The target is a bifunctional (p)ppGpp synthetase/guanosine-3',5'-bis(diphosphate) 3'-pyrophosphohydrolase from Pseudomonadota, possibly just one domain of it: VQWGEELNRRFDCRIRLLINNEKGILARVAAEIGESDGNITYVGMDEDDENMMTQLRFTIQVKDRVHLAHLIRNLRRVAGVNRVERERS

The starting binder is a 121-residue nanobody: QVQLQESGGGVVGPGGSLRLACAFSGRTFEITQLAWFRQTPGEERDFVAAIFYRFDFTSYGDFVEGRFTITRDNAKNTVNLQMNFLKPEDTADYYCAAYDHRVGGGEPYYWGQGTQVTVSS

Structure prediction before any mutation:
Amino acid sequence: VQWGEELNRRFDCRIRLLINNEKGILARVAAEIGESDGNITYVGMDEDDENMMTQLRFTIQVKDRVHLAHLIRNLRRVAGVNRVERERS
Amino acid sequence: QVQLQESGGGVVGPGGSLRLACAFSGRTFEITQLAWFRQTPGEERDFVAAIFYRFDFTSYGDFVEGRFTITRDNAKNTVNLQMNFLKPEDTADYYCAAYDHRVGGGEPYYWGQGTQVTVSS
């Protein structure tokens, strides 16, 4: 629901990415979030050597749901990113 | 456990500068992310800046507009927030916060007591 009087206030969203285990992937993902105008407040990483995949979790500040959708779309285009999902926690 | 203590707050005129410090102690080797938040009475805490040691990058809230810089001093176990070109809107209590990745959730778990910054017009 809208709060009206805080139109410029961002809100926190959590996203989860499944990425290849390769050098520089985290830097590329973080750079894309910043270029897409997201503010990263938290990053977590769960490594799984057996699957050659890494799970990244971010808490990011975004302006609205449209902004989040664009950011997610941009992240899906990053080389080595296999999946991007919003967490509903 | 992790303990956080802020210092460096005070009163300054518009356009002035302040340097906040957050000293952390306890299980400091597990601290990989630290953030600054601020709060005015009656409002929720607002994100100011974060530093992510393991990943060698920083992030800032929109209102910072390039005026603040977060840095770490490894020798002193402190994280500093250099605040330049201060505006009356920056008046707030500033809090240092740390995460505990064992708890999950992606929200700060440890908080300092806060340090007051007042920018008087």

The site includes a helix face (L26, A27, A30, A31, G34), strand residues (R14 to R16, N39 to M45, R57 to T59, Q61) and loop residues R9, R10 and E87. Initially, the binder's CDR2 lies against the helix and the N39 to M45 strand, CDR1 and CDR3 meet around the target's Y42, and acidic framework residues pair with its R9 and R10.

Numbering is sequential along each chain and follows no antibody scheme. All structures and outcomes here come from computation, not experiment.

## Step 1: F52Y

F52Y in CDR2 is expected to weaken the complex greatly. The binder's F52 lies across the target's I40, T41, Y42 and V43, while the tyrosine variant has no reliably predicted placement. The added hydroxyl may be crowded or buried without a partner. F52 stays.

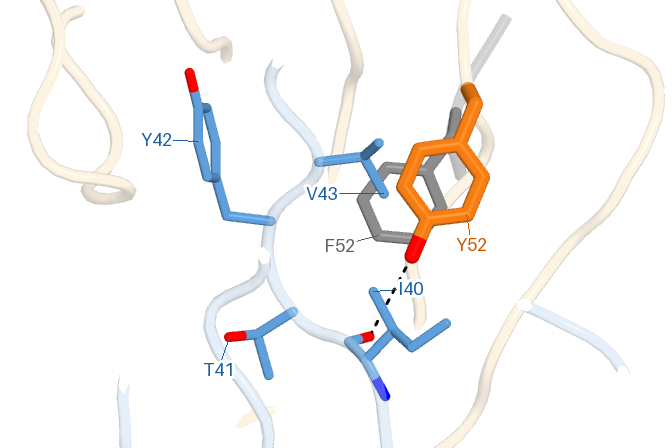
F52Y beside target I40, T41, Y42 and V43, with the old side chain gray, the new one orange and target residues blue. Dashes in these pictures mark polar contacts in a single prediction; the text follows the consensus of the predictions, so the two can differ.

## Step 2: Y99R

Next to the starting design, the Y99R variant is predicted to bind far worse. Y99, in CDR3, rests against the target's Y42 and hydrogen bonds to the T41 backbone. With arginine, the binding arrangement becomes uncertain. A positive charge plausibly sits badly beside these uncharged residues on an arginine-rich target. Y99 stays.

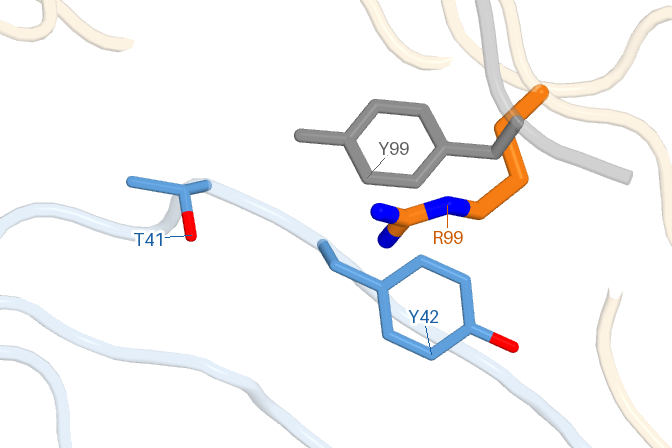
Y99R laid onto the earlier design's pose, with target T41 and Y42.

## Step 3: F57Y

F57Y in CDR2 likely gives a better binder than the starting design. F57 touches the target's A30 and I40, between helix and strand. Tyrosine keeps both contacts and adds a hydrogen bond to the A30 backbone, while the binder's F55 trades contact with target M45 for A30.

The likely benefit is that the hydroxyl finds a polar partner without displacing the ring. F57Y is carried forward.

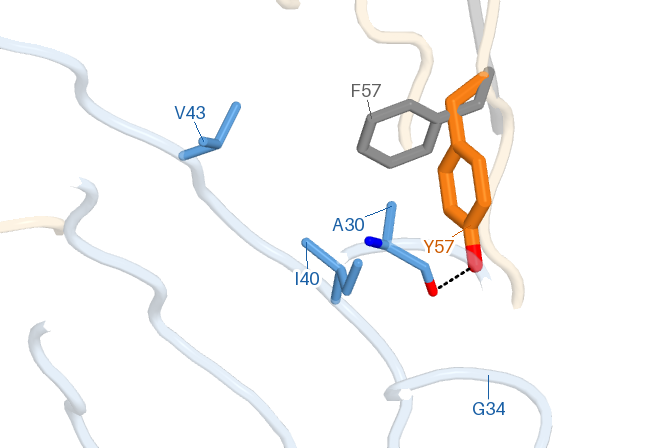
F57Y with target A30, G34, I40 and V43.

## Step 4: F52Y

Tried with Y57 in place, F52Y is predicted to fall far below the best design so far. Phenylalanine still covers the target's I40 to V43, and tyrosine again yields no dependable model of the complex. The same added hydroxyl thus helps at 57 and hurts at 52, which shows how much its surroundings matter. F52 stays.

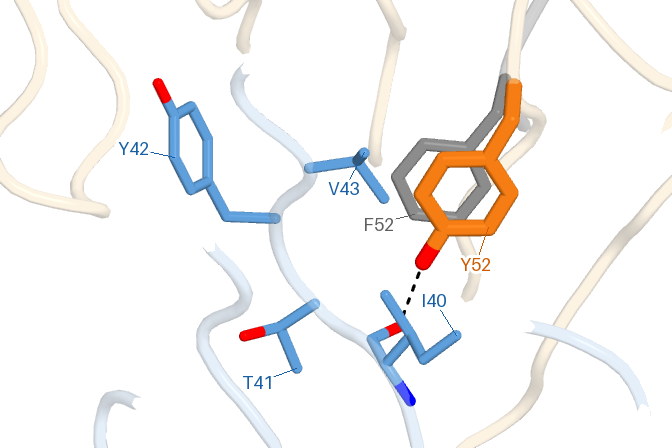
F52Y with target I40, T41, Y42 and V43.

## Step 5: Y57W

The predicted effect of Y57W on binding is strongly unfavorable. Y57 contacts the target's A30 and I40 and bonds to the A30 backbone, whereas the tryptophan variant cannot be placed with confidence. The larger indole may not fit between helix and strand, and its NH points differently from a tyrosine hydroxyl. Y57 stays.

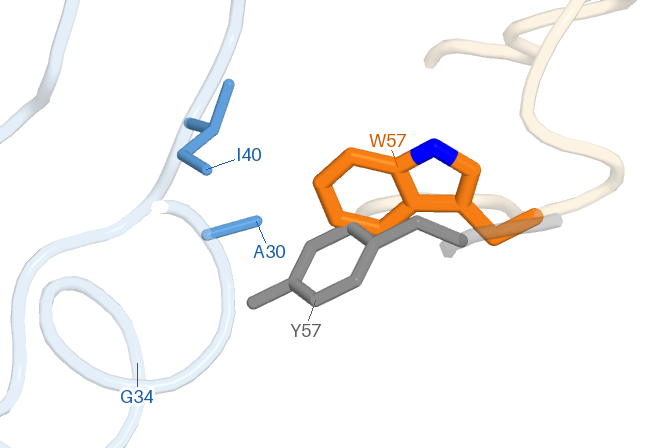
Y57W with target A30, G34 and I40.

## Step 6: Y57L

Y57L is expected to weaken the complex. Leucine still touches the target's A30 but gives up the I40 contact and the backbone hydrogen bond. The binder's F55 also loses A30.

Taken together, the variants suggest that position 57 suits a single aromatic ring spanning helix and strand, preferably with a hydroxyl at its tip. Y57 stays.

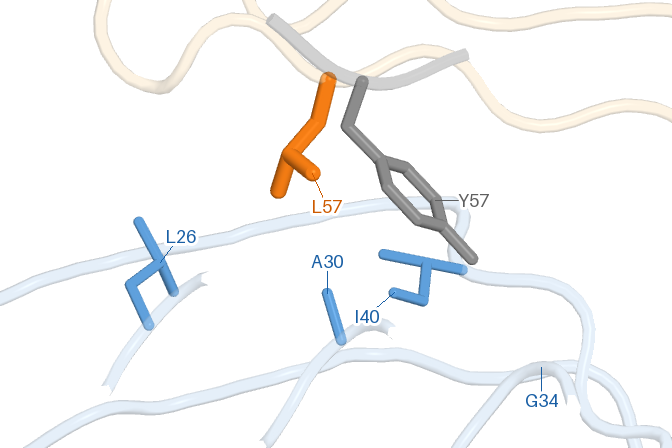
Y57L with target L26, A30, G34 and I40.

## Step 7: S59E

Compared with the best design so far, the S59E variant is predicted to bind far worse. S59, in CDR2, sits against the target's I40 and hydrogen bonds to its backbone. Glutamate leaves the complex without a trustworthy model, probably because it is too long for such a close approach and brings a charge as well. S59 stays.

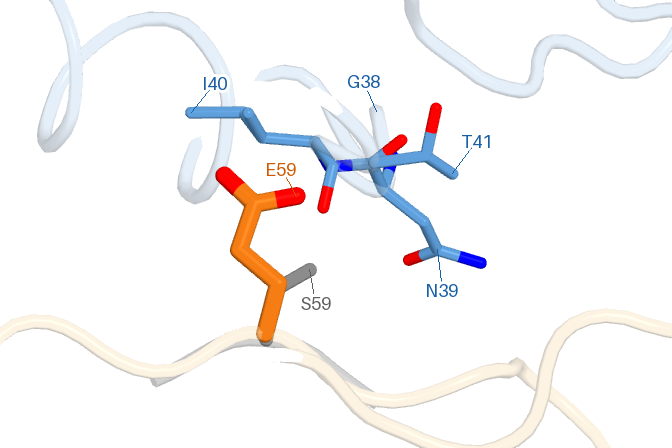
S59E laid onto the earlier design's pose, with target G38, N39, I40 and T41.

## Step 8: Y99M

Y99M is likely on par with the best design so far. Methionine keeps the contact with the target's Y42 but drops the hydrogen bond to T41. Elsewhere in CDR3, H101 gains a backbone-to-backbone hydrogen bond with target M45, and E107 loses its salt bridge to target R14.

These changes may offset one another, and an aromatic ring seems unnecessary at 99. The substitution is not kept.

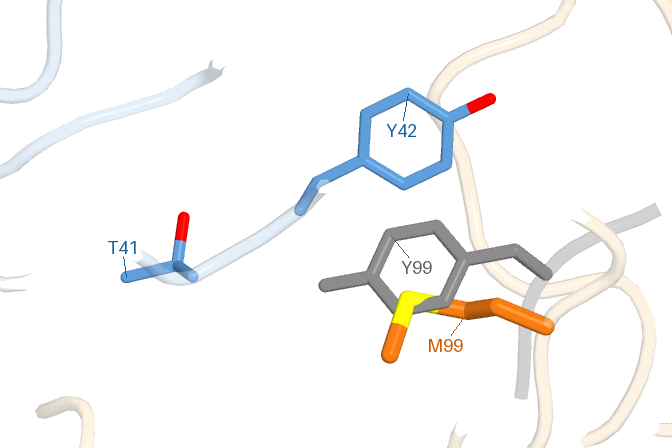
Y99M with target T41 and Y42.

## Step 9: Y99F

Modelling places Y99F about level with the best design so far. The ring still meets the target's Y42, and only the hydrogen bond to the T41 backbone goes. This is a cleaner test of the hydroxyl, and it suggests that the bond contributes little. Y99 stays.

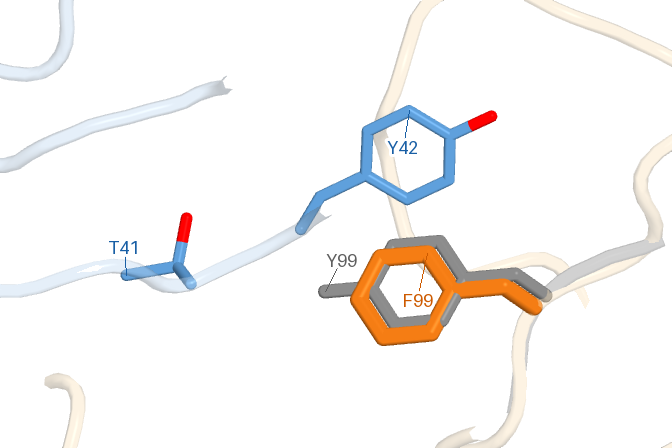
Y99F with target T41 and Y42.

## Step 10: Y99R

Y99R, now alongside Y57, is computed to be strongly unfavorable for binding. Tyrosine's contacts with the target's T41 and Y42 again give way to an uncertain arrangement. Since methionine and phenylalanine are tolerated, losing the ring or the hydroxyl cannot be the whole explanation, and the long, charged side chain is the likelier problem. Y99 stays.

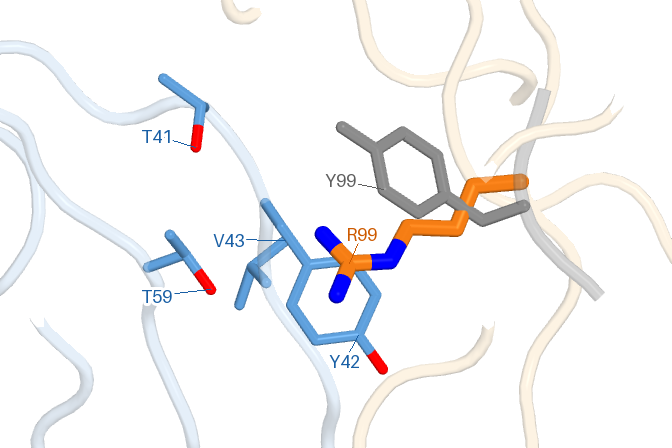
Y99R laid onto the earlier design's pose, with target T41, Y42, V43 and T59.

## Step 11: Q33E

Q33E in CDR1 is expected to weaken the complex severely. Q33 leans on the target's Y42 and hydrogen bonds to the V43 backbone, while the glutamate variant has no credible predicted fit.

The two side chains are nearly the same shape, so chemistry is the probable cause. Glutamine's amide can donate a hydrogen bond to a backbone carbonyl, which a charged glutamate cannot do. Q33 stays.

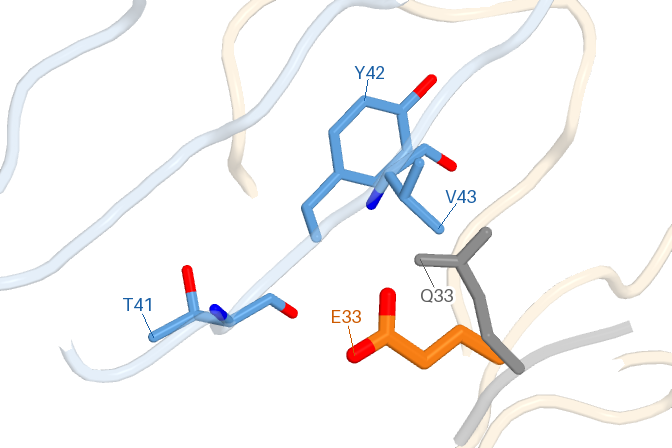
Q33E laid onto the earlier design's pose, with target T41, Y42 and V43.

## Step 12: A50G

Against the best design so far, the A50G variant is predicted to bind far worse. A50, in CDR2, only grazes the target's I40 and T41, and glycine makes no consistent contact. The losses spread to other binder residues: F47 leaves Q61, Y57 loses its bond to A30, and S59 no longer rests against I40.

The alanine methyl may support its neighbors, or glycine may make this strand too flexible. A50 stays.

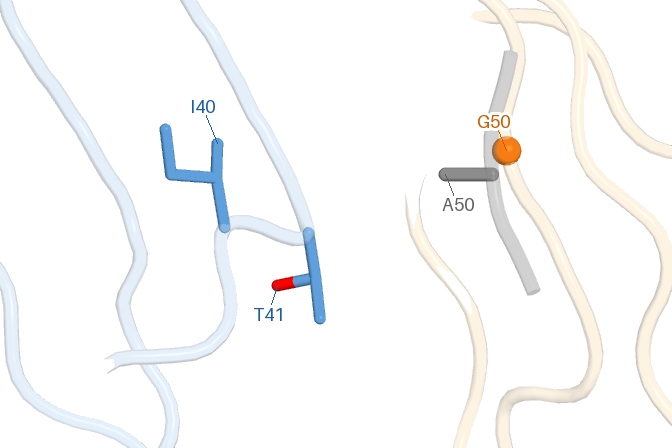
A50G with target I40 and T41.

## Step 13: G106W

G106W in CDR3 likely makes a better binder than the best design so far. G106 offers only a backbone hydrogen bond to the target's T59. Tryptophan replaces it with broad contact across R14, R16, Y42, R57, F58 and E87. An indole suits such a surface because it can lie against aromatic rings and arginine side chains alike.

The binder shifts on the target. Its G105 gains a backbone hydrogen bond to Y42, while Q33 loses contact with Y42 and Y57 loses both its contact and its bond with A30. The newly covered surface apparently outweighs these losses, and G106W is carried forward.

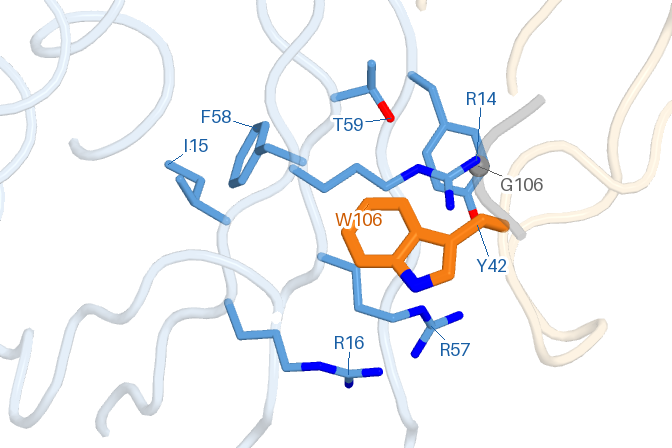
G106W with target R14, I15, R16, Y42, R57, F58 and T59.

## Step 14: S59I

The prediction puts S59I far below the best design so far. Serine's hydrogen bond to the target's I40 backbone disappears, and the binder moves so that isoleucine meets A30, V43 and F58. Binder Q33 and F52 pick up target M45 and Y57 reaches L26, but F52 comes away from I40, T41 and Y42.

These new contacts seem a poor trade for the original alignment. With both glutamate and isoleucine faring badly, position 59 appears to need a small hydrogen-bonding side chain. S59 stays.

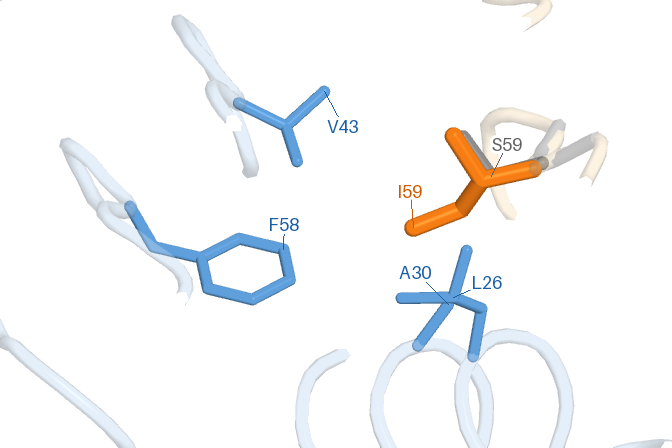
S59I with the old binder laid onto the new pose, showing target L26, A30, V43 and F58.

## Step 15: Y99A

The computed effect of Y99A is favorable for binding. By now Y99 rests on the target's Y42 without bonding to T41, and alanine just brushes Y42. Around it, the binder's Q33 regains Y42 and V103 forms a backbone hydrogen bond to target R57, while G105 loses its bond to Y42.

A smaller side chain may let CDR3 settle better, consistent with the earlier signs that tyrosine is dispensable. Alanine is tested only with W106 present, so the benefit could depend on it. Y99A is carried forward.

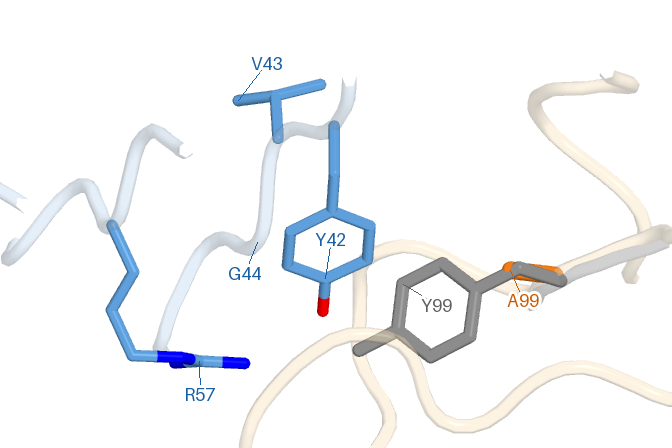
Y99A with target Y42, V43, G44 and R57.

## Step 16: Y53F

Y53F in CDR2 is expected to strengthen the complex. Neither tyrosine nor phenylalanine makes lasting contact with the target here. Elsewhere, the binder's F47 regains Q61, and Y57 recovers its contact and hydrogen bond with A30 while giving up a bond to the I40 backbone.

Direct contacts at 53 do not explain the gain, though a subtle change in the shape of CDR2 might. Y53F is carried forward.

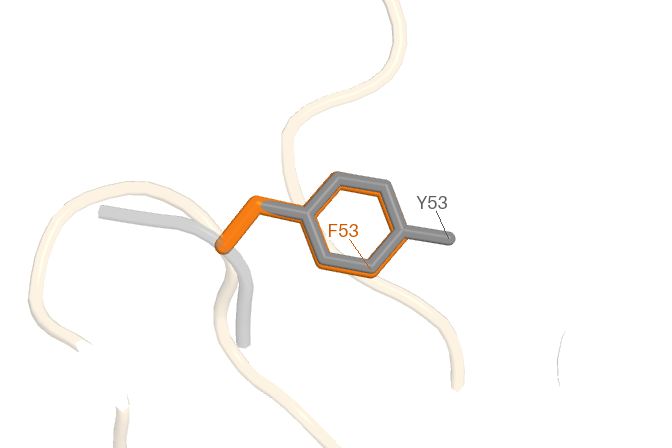
Y53F, with no target residue close enough to be drawn.

## The resulting design

The best design overall combines Y53F, F57Y, Y99A and G106W. It is predicted to bind far better than the start, with a confidently modelled interface: QVQLQESGGGVVGPGGSLRLACAFSGRTFEITQLAWFRQTPGEERDFVAAIFFRFDYTSYGDFVEGRFTITRDNAKNTVNLQMNFLKPEDTADYYCAAADHRVGGWEPYYWGQGTQVTVSS

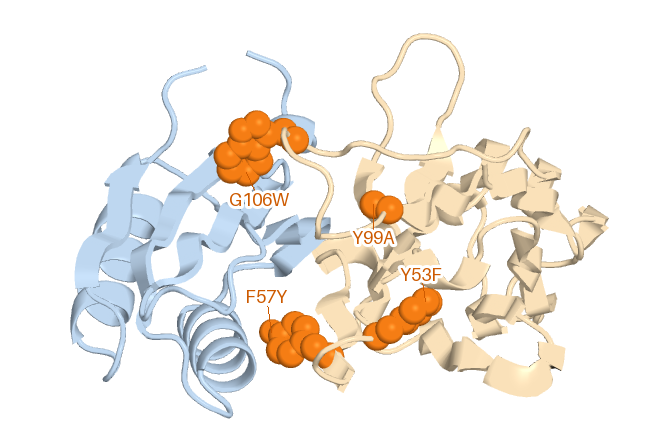
The whole final complex, with the target pale blue, the binder pale orange and the side chains that differ from the start as orange spheres.

## What this target wants

The predictions favor a binder that follows the target's N39 to M45 strand with nonpolar contacts and hydrogen bonds to its backbone. On the binder, that means phenylalanine at 52 over I40 to V43, a neutral amide at 33 for the V43 backbone, and a small serine at 59 for the I40 backbone. Tyrosine at 57 links this strand to the helix at A30.

In CDR3, they favor tryptophan at 106 against the target's R14, R16, Y42 and R57, with alanine at 99 in that setting. Alanine at 50 and phenylalanine at 53 seem to help indirectly. The model also places binder F55 on the helix, F47 on T41 and Q61, and Y109 on Y42, with D62 and E107 forming salt bridges to R10 and R14, though these positions are not tested by substitution.

The predictions disfavor charges at 33, 59 and 99, a hydroxyl on the ring at 52, a larger side chain at 59, tryptophan or leucine at 57, and glycine at 50.